# Nanobody design against an Asticcacaulis RelE/ParE family toxin

The target is a RelE/ParE family toxin from a type II toxin-antitoxin system of Asticcacaulis, and the sequence used may be one domain of it. The site is a largely helical surface with a strand at its edge, combining nonpolar patches with charged side chains.

Target sequence: MKVILSPRALSDLMDIAGYIAADNPRRAVSFTDEIEVRCRKLGDMPSAGLLFDEEAGVRRVTHARYNIYYRINTDHVRILRILHGARQVGEDDI

Starting nanobody (VHH): EVQLVESGGGVVQPGGSLRLSCVASRITYSGNMMAWYRQTPGNQRDWLATIFSNGVTVYADSVKGRFTVSRDNAKNTVYLQMNSLRPEDTALYYCRDPGLFYWGQGTLVTVSS

Structure prediction before any mutation:
Amino acid sequence: MKVILSPRALSDLMDIAGYIAADNPRRAVSFTDEIEVRCRKLGDMPSAGLLFDEEAGVRRVTHARYNIYYRINTDHVRILRILHGARQVGEDDI
Amino acid sequence: EVQLVESGGGVVQPGGSLRLSCVASRITYSGNMMAWYRQTPGNQRDWLATIFSNGVTVYADSVKGRFTVSRDNAKNTVYLQMNSLRPEDTALYYCRDPGLFYWGQGTLVTVSS
């Protein structure tokens, strides 16, 4: 199953990478590679994540203290947001 | 709809130089980072260099001091200047927008006597 980053999720990822790169550019590079790998695995096992919003079909997985919020569509997995795990996130934030 | 096009590859003698270009025709990417990779037959793609939108660069140890990544945002182009080339640099070179999960077709660099 294909995996697609929404524009909002892409912005989230780049903001995180920029934050990391301020102190550790090498880690910023490895982090974005790790997130891609984690996202591609969702294409293989889309139902692996916990339901975060059952009515909207939003699921969540965690990587490196970040939560990846996504939805399973007919022909692809859509990545909705990538947010720090300590952030208080309501269903309206997605 | 996003297309990344690498160019500038070719055949060069050891010790020579090449400049690769990566042009993006319809980017939805924020422009925060662009990266170069290479791949030899039978191996995984190796990361070489990344340039961030603020101009910060980072290099793999294998190419640090020999390769320089730069960007021209007005042209939506990223460059890889490769100096002091060695036979082990022979590979298919790719540019990539990590956030969009897209790969270009690559440009072949052959370093041989």
């Amino acid at each position: 199953m294909k995996v697609i980053l929404s524009p909002r999720a892409l912005s989230d990822l780049m903001d995180i990478a920029g934050y990391i790169a301020a102190d550790n550019p090498r880690r910023a590079v490895s982090f974005t590679d790790e997130i891609e790998v984690r996202c591609r695995k969702l294409g293989d096992m889309p139902s692996a994540g916990l339901l975060f919003d059952e009515e909207a079909g939003v699921r969540r997985v965690t990587h490196a203290r970040y939560n990846i919020y996504y939805r399973i569509n007919t022909d692809h997995v859509r990545i909705l947001r990538i947010l720090h795990g300590a952030r208080q996130v309501g269903e309206d934030d997605i | 709809e996003v297309q990344l096009v690498e160019s500038g590859g070719g055949v060069v003698q050891p010790g020579g130089s090449l400049r690769l270009s990566c042009v993006a025709s319809r980017i939805t990417y924020s422009g925060n980072m662009m990266a170069w990779y290479r791949q030899t037959p039978g191996n995984q793609r190796d990361w070489l260099a990344t340039i961030f939108s603020n101009g910060v660069t980072v290099y793999a140890d294998s190419v640090k001091g020999r390769f320089t990544v730069s960007r021209d945002n007005a042209k939506n182009t990223v460059y890889l200047q490769m100096n002091s080339l060695r036979p082990e640099d022979t590979a298919l070179y790719y540019c990539r927008d990590p956030g969009l999960f897209y790969w270009g077709q690559g440009t072949l660099v052959t370093v041989s006597s």

Numbering is sequential along each chain, with no antibody scheme applied. All structures and outcomes here are model predictions, not experimental results.

The starting binder's CDR1 lies against target Met14, Val29 and Thr32, and its CDR2 covers target Ala21, Pro25, Arg26, Ala28 and Val29. CDR3 reaches target Leu5, Asp33, Glu36, Cys39 and Arg40. This design is the first running best, which changes only when a trial improves on it.

## Trial 1

For binding to the target, F52R/G99K is predicted to be very harmful. In the running best, CDR2 Phe52 rests on target Ala21 and Ala28, while CDR3 Gly99 grazes target Leu5 and Leu10. The variant has no reliable pose, but both mutations bring positive charge to nonpolar surfaces, a plausible cost.

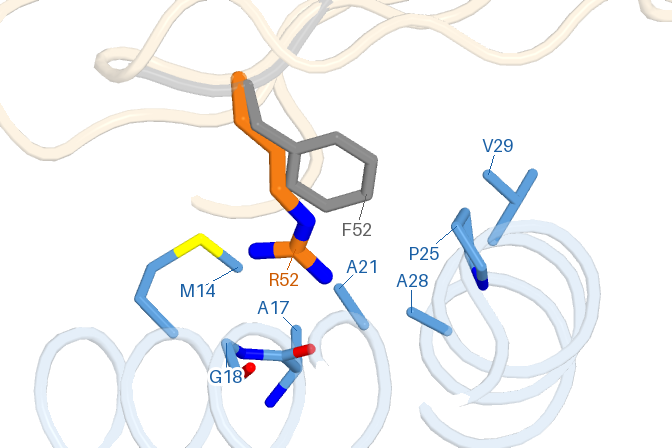
F52R overlaid on the earlier pose near target Ala21 and Ala28, with the old side chain gray, the new one orange and target residues blue. Dashes in these pictures mark polar contacts in a single prediction; only those that persist from model to model count as bonds in the text.

## Trial 2

Under F52Y/V58G, predicted affinity moves sharply downward. Tyr52 adds a hydroxyl where the target's alanines offer no side-chain partner, and Gly58 removes a CDR2 side chain that lies against target Pro25 and Arg26. Either could be responsible, and the variant cannot be placed with confidence.

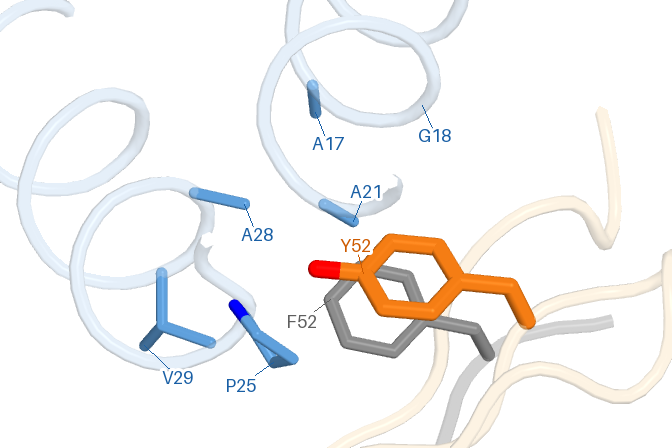
F52Y beside target Ala21, Pro25 and Ala28.

## Trial 3

Y29M/V58Y/F101L, when placed in the running best, shifts predicted binding unfavorably. CDR1 Tyr29 has no stable contact to lose, but CDR3 Phe101 sits against target Leu5, Glu36 and Cys39. Leucine may fill that space less well, or Tyr58 may crowd target Pro25; the pose is too uncertain to tell.

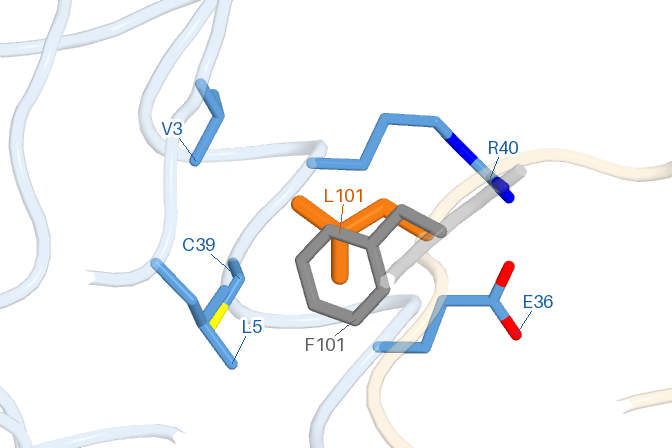
F101L near target Leu5, Glu36 and Cys39.

## Trial 4

For binding to the target, V56I/G99L is predicted to be inconsequential. In CDR2, Ile56 meets target Pro25 just as valine does. Leu99 reaches target Leu13 and Met14, beyond glycine's range, but binder Asn32 loses its contact with Met14. The gain and loss may cancel, and neither mutation is kept.

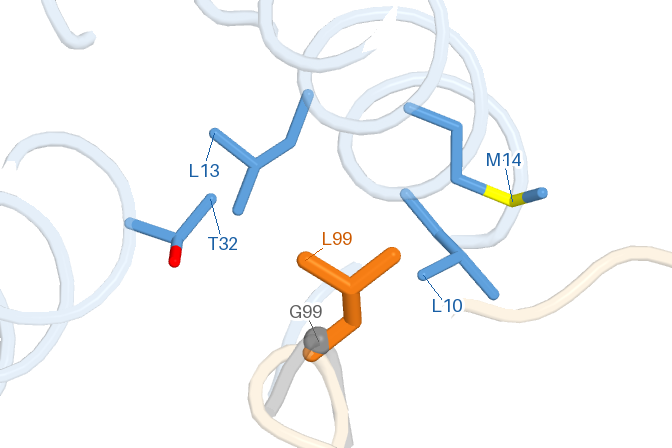
G99L near target Leu10, Leu13 and Met14.

## Trial 5

Under F52E/G99V/F101W, computed affinity moves downward. Glu52 brings a charge to the target's alanine patch, Val99 adds a branched side chain near target Leu10, and Trp101 needs more room beside target Cys39. Without a dependable pose, their effects cannot be separated.

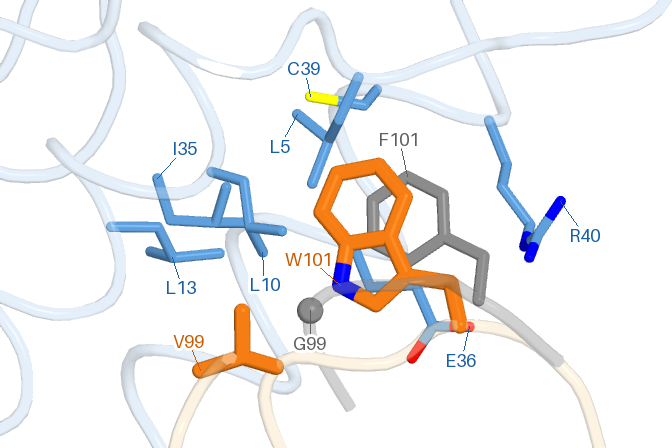
F101W and G99V near target Leu5, Leu10 and Cys39.

## Trial 6

N32Q/F52Y shifts predicted binding very unfavorably and leaves the pose unresolved. Gln32 lengthens a polar CDR1 side chain that lies against target Met14. Tyr52 again accompanies a large drop, as in trial 2, suggesting that its hydroxyl suits the alanine patch poorly, although neither trial isolates it.

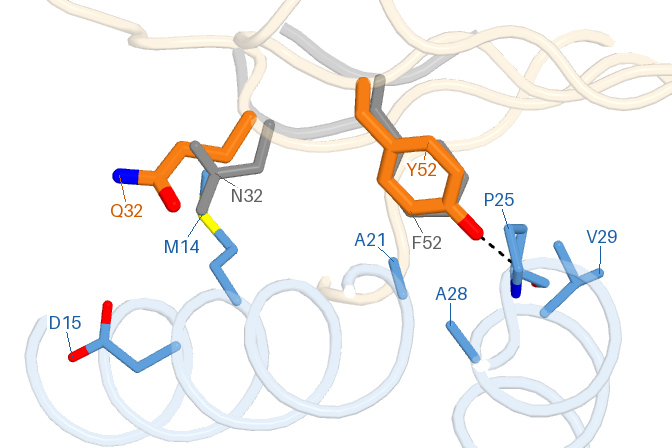
F52Y and N32Q near target Met14, Ala21 and Ala28.

## Trial 7

For binding to the target, T50L/F52W is predicted to be harmful. CDR2 Thr50 sits against target Val29, close to where Phe52 meets the target's alanines. Enlarging both side chains may overfill this stretch, but no trustworthy pose is available to show it.

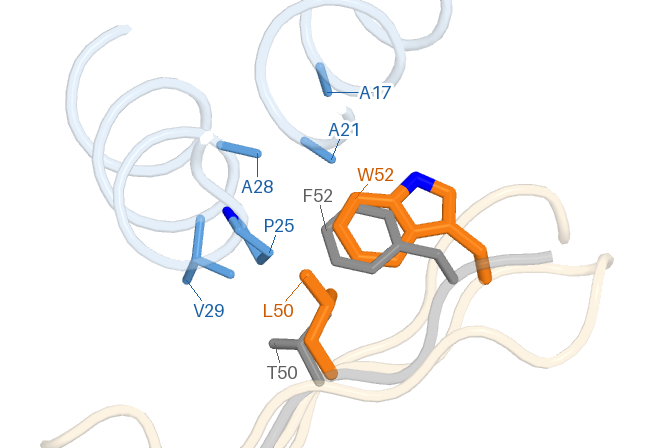
F52W and T50L near target Ala21, Ala28 and Val29.

## Trial 8

Under Y29F/F101Y, predicted affinity falls steeply. One hydroxyl disappears from binder position 29, which has no lasting target contact, and another appears at position 101, beside target Leu5 and Cys39. Burying the new polar group is the likelier cost, though the variant's placement is uncertain.

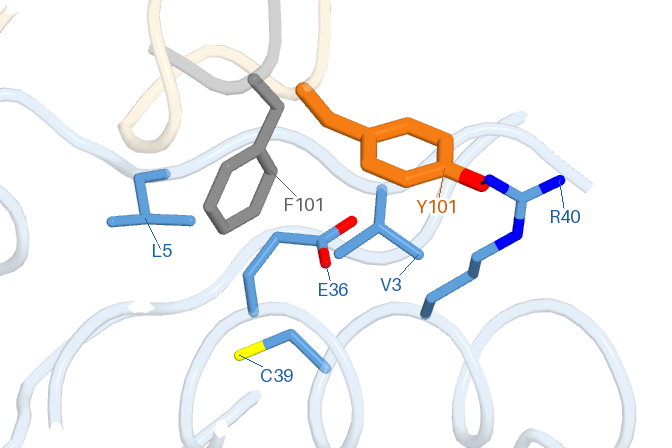
F101Y near target Leu5, Glu36 and Cys39.

## Trial 9

T50V/Y59D, added to the running best, shifts modelled binding unfavorably, with no reliable pose. Val50 keeps threonine's shape beside target Val29 but lacks its hydroxyl. CDR2 Tyr59 hydrogen-bonds to target Arg26 through its backbone, which aspartate could also do, so the contacts do not explain the drop.

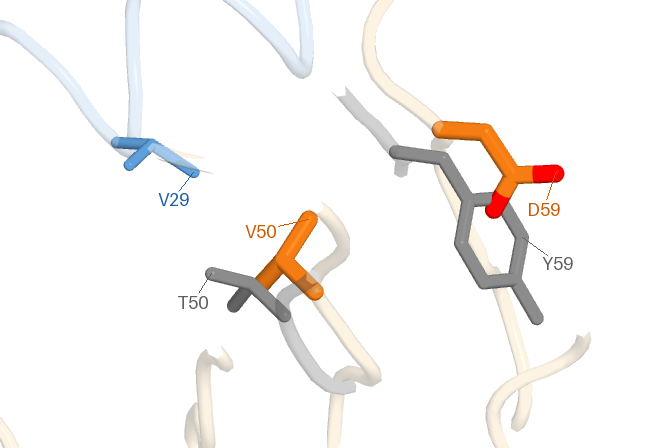
T50V and Y59D with target Val29.

## Trial 10

For binding to the target, M33F/P98T/F101Y is predicted to be harmful. CDR1 Met33 spans target Met14, Val29 and Thr32, where a rigid ring may fit less easily. Pro98 has no consistent contact but may shape CDR3, and Tyr101 again brings a hydroxyl toward target Leu5. No convincing pose emerges to distinguish these possibilities.

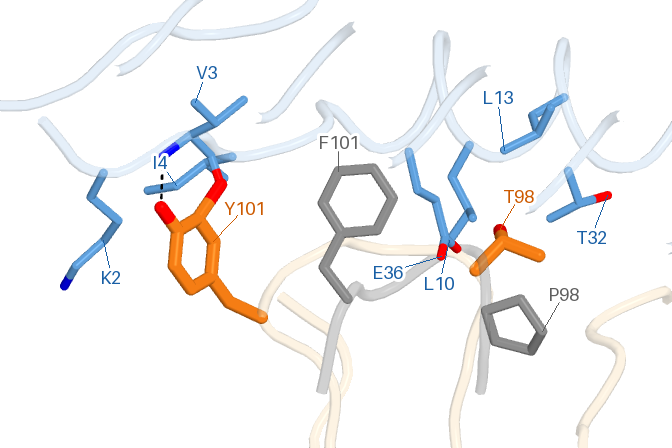
F101Y and P98T near target Leu10, Leu13, Thr32 and Glu36.

## Trial 11

Under F52L/L100H, predicted affinity moves upward, and this variant becomes the running best. Leu52 only brushes target Ala21, giving up the ring's packing. CDR3 His100 lightly touches target Glu36, where leucine had no stable contact, and binder Val58 gains target Val29. These modest contacts do not clearly explain the gain, but leucine at least keeps position 52 nonpolar.

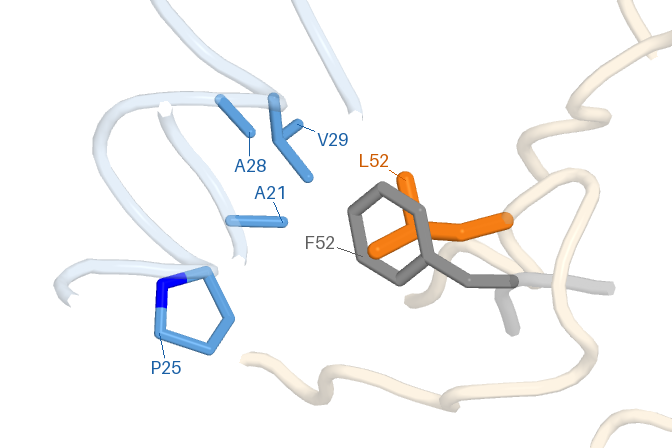
F52L near target Ala21, Pro25 and Ala28.

## Trial 12

G31L/N32Y shifts predicted binding unfavorably. In CDR1, Leu31 finds no more lasting contact than glycine does. Tyr32 settles against target Met14, whereas asparagine only skims target Leu10 and Met14. That added packing does not account for a decline, so the cause is unclear.

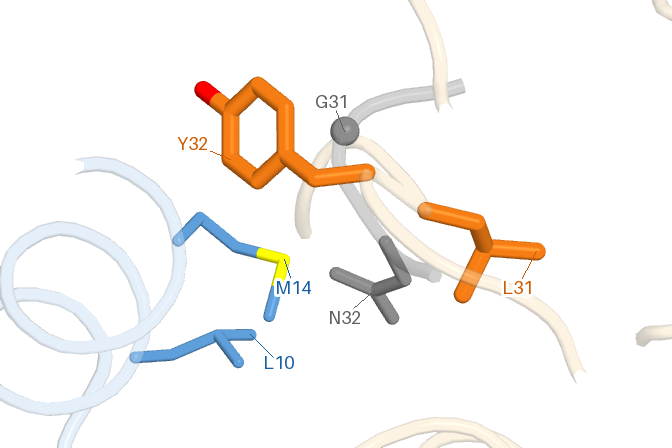
N32Y and G31L near target Leu10 and Met14.

## Trial 13

For binding to the target, S30G/N32Y/H100G is predicted to be very harmful. CDR1 Ser30 has no steady partner, and Asn32 and His100 touch the target only lightly, so little direct contact is at stake. New glycines might loosen the loops, but with no reliable pose this is speculation.

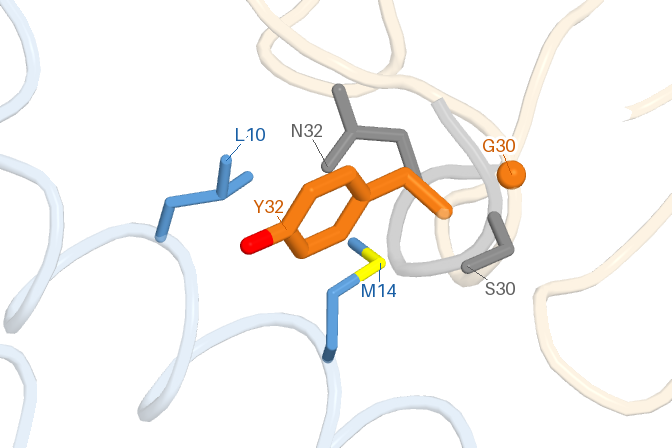
N32Y and S30G overlaid on the earlier pose near target Leu10 and Met14.

## Trial 14

Under L52F/G99I, predicted affinity rises sharply, giving a new running best. The restored Phe52 covers target Ala21, Pro25 and Ala28, and Ile99 reaches target Leu13 and Met14. Binder His100 now rests on target Leu10, while binder Arg96 forms a salt bridge with target Asp33 and no longer sits close to the like-charged target Arg40. Binder Met33 and Val58 lose contact with target Met14 and Val29, respectively.

Fuller coverage of both nonpolar patches probably helps. However, Leu99 reaches the same residues in trial 4 without a net gain, so side-chain shape or neighboring residues may also matter.

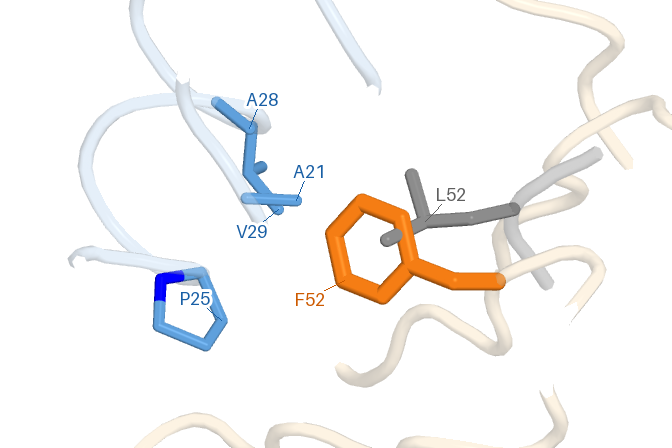
L52F near target Ala21, Pro25 and Ala28.

## Trial 15

G31Y/F52S/F101P, when placed in the running best, shifts predicted binding very unfavorably. Tyr31 adds bulk near target Met14, and Ser52 removes the ring from the alanine patch. Pro101 replaces a ring that now contacts target Leu5, Leu13, Ile35, Glu36 and Cys39, and it constrains a backbone that hydrogen-bonds to target Arg40. The pose is unresolved, but losing both rings is a plausible cause.

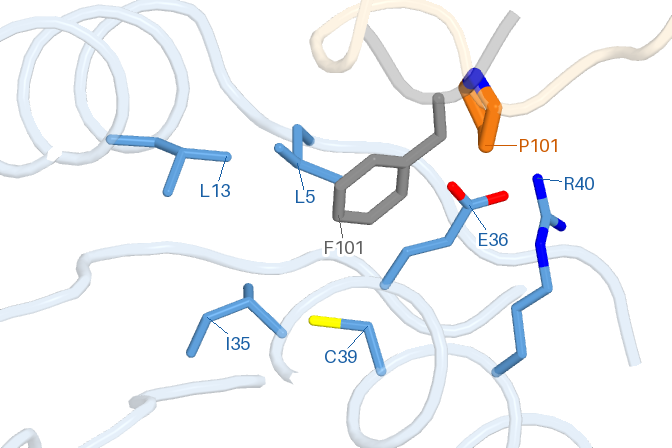
F101P overlaid on the earlier pose near target Leu5, Leu13, Ile35 and Cys39.

## Trial 16

For binding to the target, G31L/N32Y/H100G is predicted to be beneficial, and all three mutations enter the running best. Tyr32 lies across target Met14, Ala17 and Gly18, where asparagine had no stable contact; the small alanine and glycine likely leave room for a ring. Leu31 loses glycine's slight touch on target Met14, and Gly100 only grazes target Leu10. Binder Tyr29, Ser30 and Val56 gain target Leu10, Met14 and Pro25, respectively, while binder Pro98 leaves target Thr32.

Trials 12 and 13 contain these same mutations yet fare worse. Their value appears to depend on the combination, or on having Phe52 and Ile99 in place.

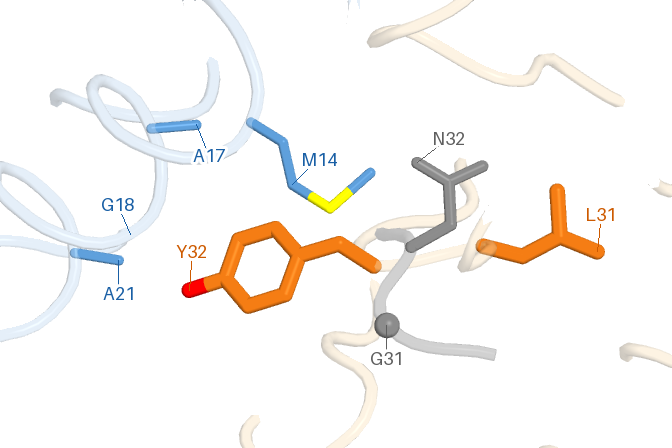
N32Y and G31L near target Met14, Ala17 and Gly18.

## Trial 17

Under Y29T/G100E, computed affinity drops steeply. Thr29 loses the ring's contact with target Leu10, and Glu100 lies against that leucine instead, a poor partner for a charge. Binder Tyr32 gains a hydrogen bond to the backbone of target Gly18, but binder Ser30 leaves target Met14, and binder Phe52 and Val56 both leave target Pro25. The lost packing probably outweighs the new bond.

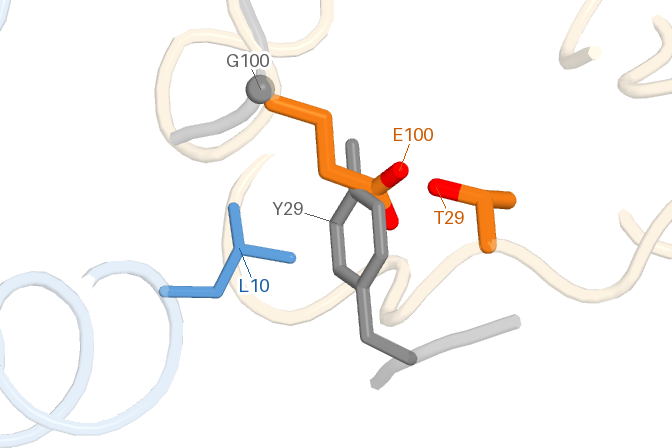
Y29T and G100E near target Leu10, with the old binder overlaid on the new pose.

## Trial 18

Y32L/R96K/F101Q shifts predicted binding very unfavorably, with no dependable pose. Leu32 removes the ring over target Met14, Ala17 and Gly18. Lys96 keeps its charge but may bridge target Asp33 and Glu36 less well than arginine's broad tip, and Gln101 brings an amide into largely nonpolar surroundings. Any of these could contribute.

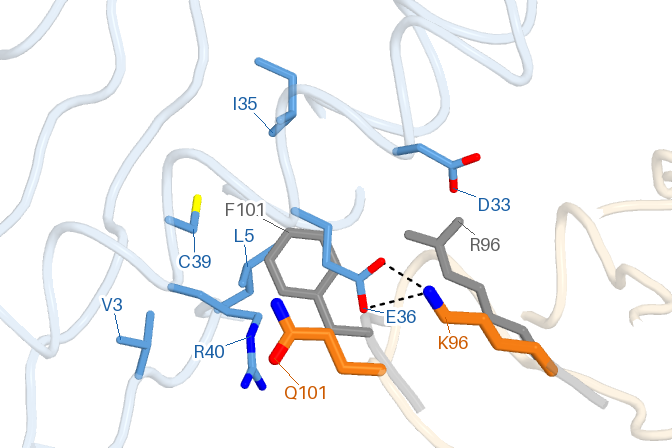
F101Q and R96K near target Leu5, Asp33, Glu36 and Cys39.

## Trial 19

For binding to the target, I99T/F101N is predicted to be very harmful. Ile99 and Phe101 both contact target Leu13, with the first extending to target Met14 and the second to target Leu5 and Ile35. Smaller polar replacements would probably leave this greasy surface poorly covered, though the variant cannot be reliably positioned.

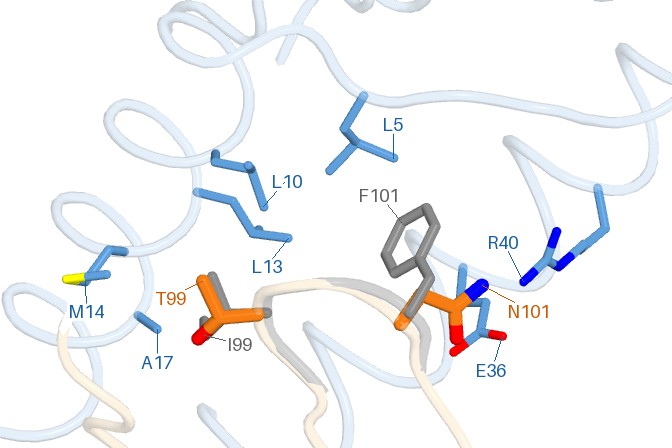
I99T and F101N overlaid on the earlier pose near target Leu5, Leu13 and Met14.

## What the predictions favor

The overall best is the design from trial 16, which differs from the start by G31L/N32Y/G99I/L100G. It has a confidently modelled interface and much stronger predicted binding.

Final sequence: EVQLVESGGGVVQPGGSLRLSCVASRITYSLYMMAWYRQTPGNQRDWLATIFSNGVTVYADSVKGRFTVSRDNAKNTVYLQMNSLRPEDTALYYCRDPIGFYWGQGTLVTVSS

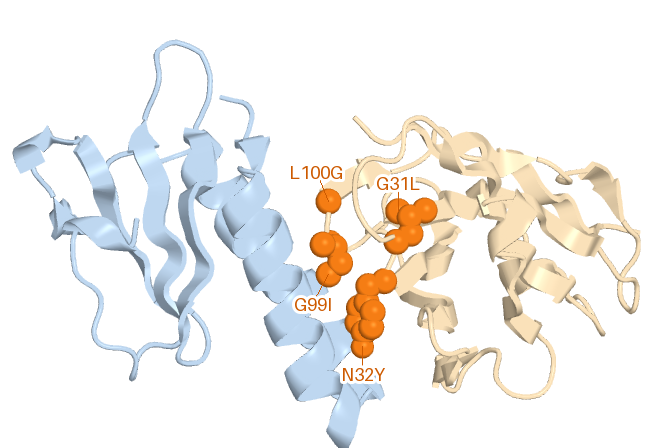
The final complex, with the target pale blue, the binder pale orange and side chains that differ from the start as orange spheres.

The predictions favor broad nonpolar coverage of this site. Binder Phe101 fills the space among target Leu5, Leu13, Ile35 and Cys39, and every variant replacing it fares worse. Binder Ile99 covers target Leu13 and Met14. Position 52 favors a side chain with no polar group, with phenylalanine covering target Ala21, Pro25 and Ala28 more fully than leucine. With these in place, binder Tyr32 suits target Met14, Ala17 and Gly18, and binder Tyr29 covers target Leu10.

Binder Met33, Trp47 and Thr50 surround target Val29, and the compact Val56 and Val58 meet target Pro25. The target's acidic Asp33 and Glu36 pair with binder Arg96 and accept hydrogen bonds from framework Tyr37 and Trp103, respectively.

The predictions disfavor charged or polar replacements at binder positions 52, 99 and 101, and extra bulk at 52 or 101. Because every trial changes several residues, these preferences are inferences, best rechecked whenever neighboring positions change.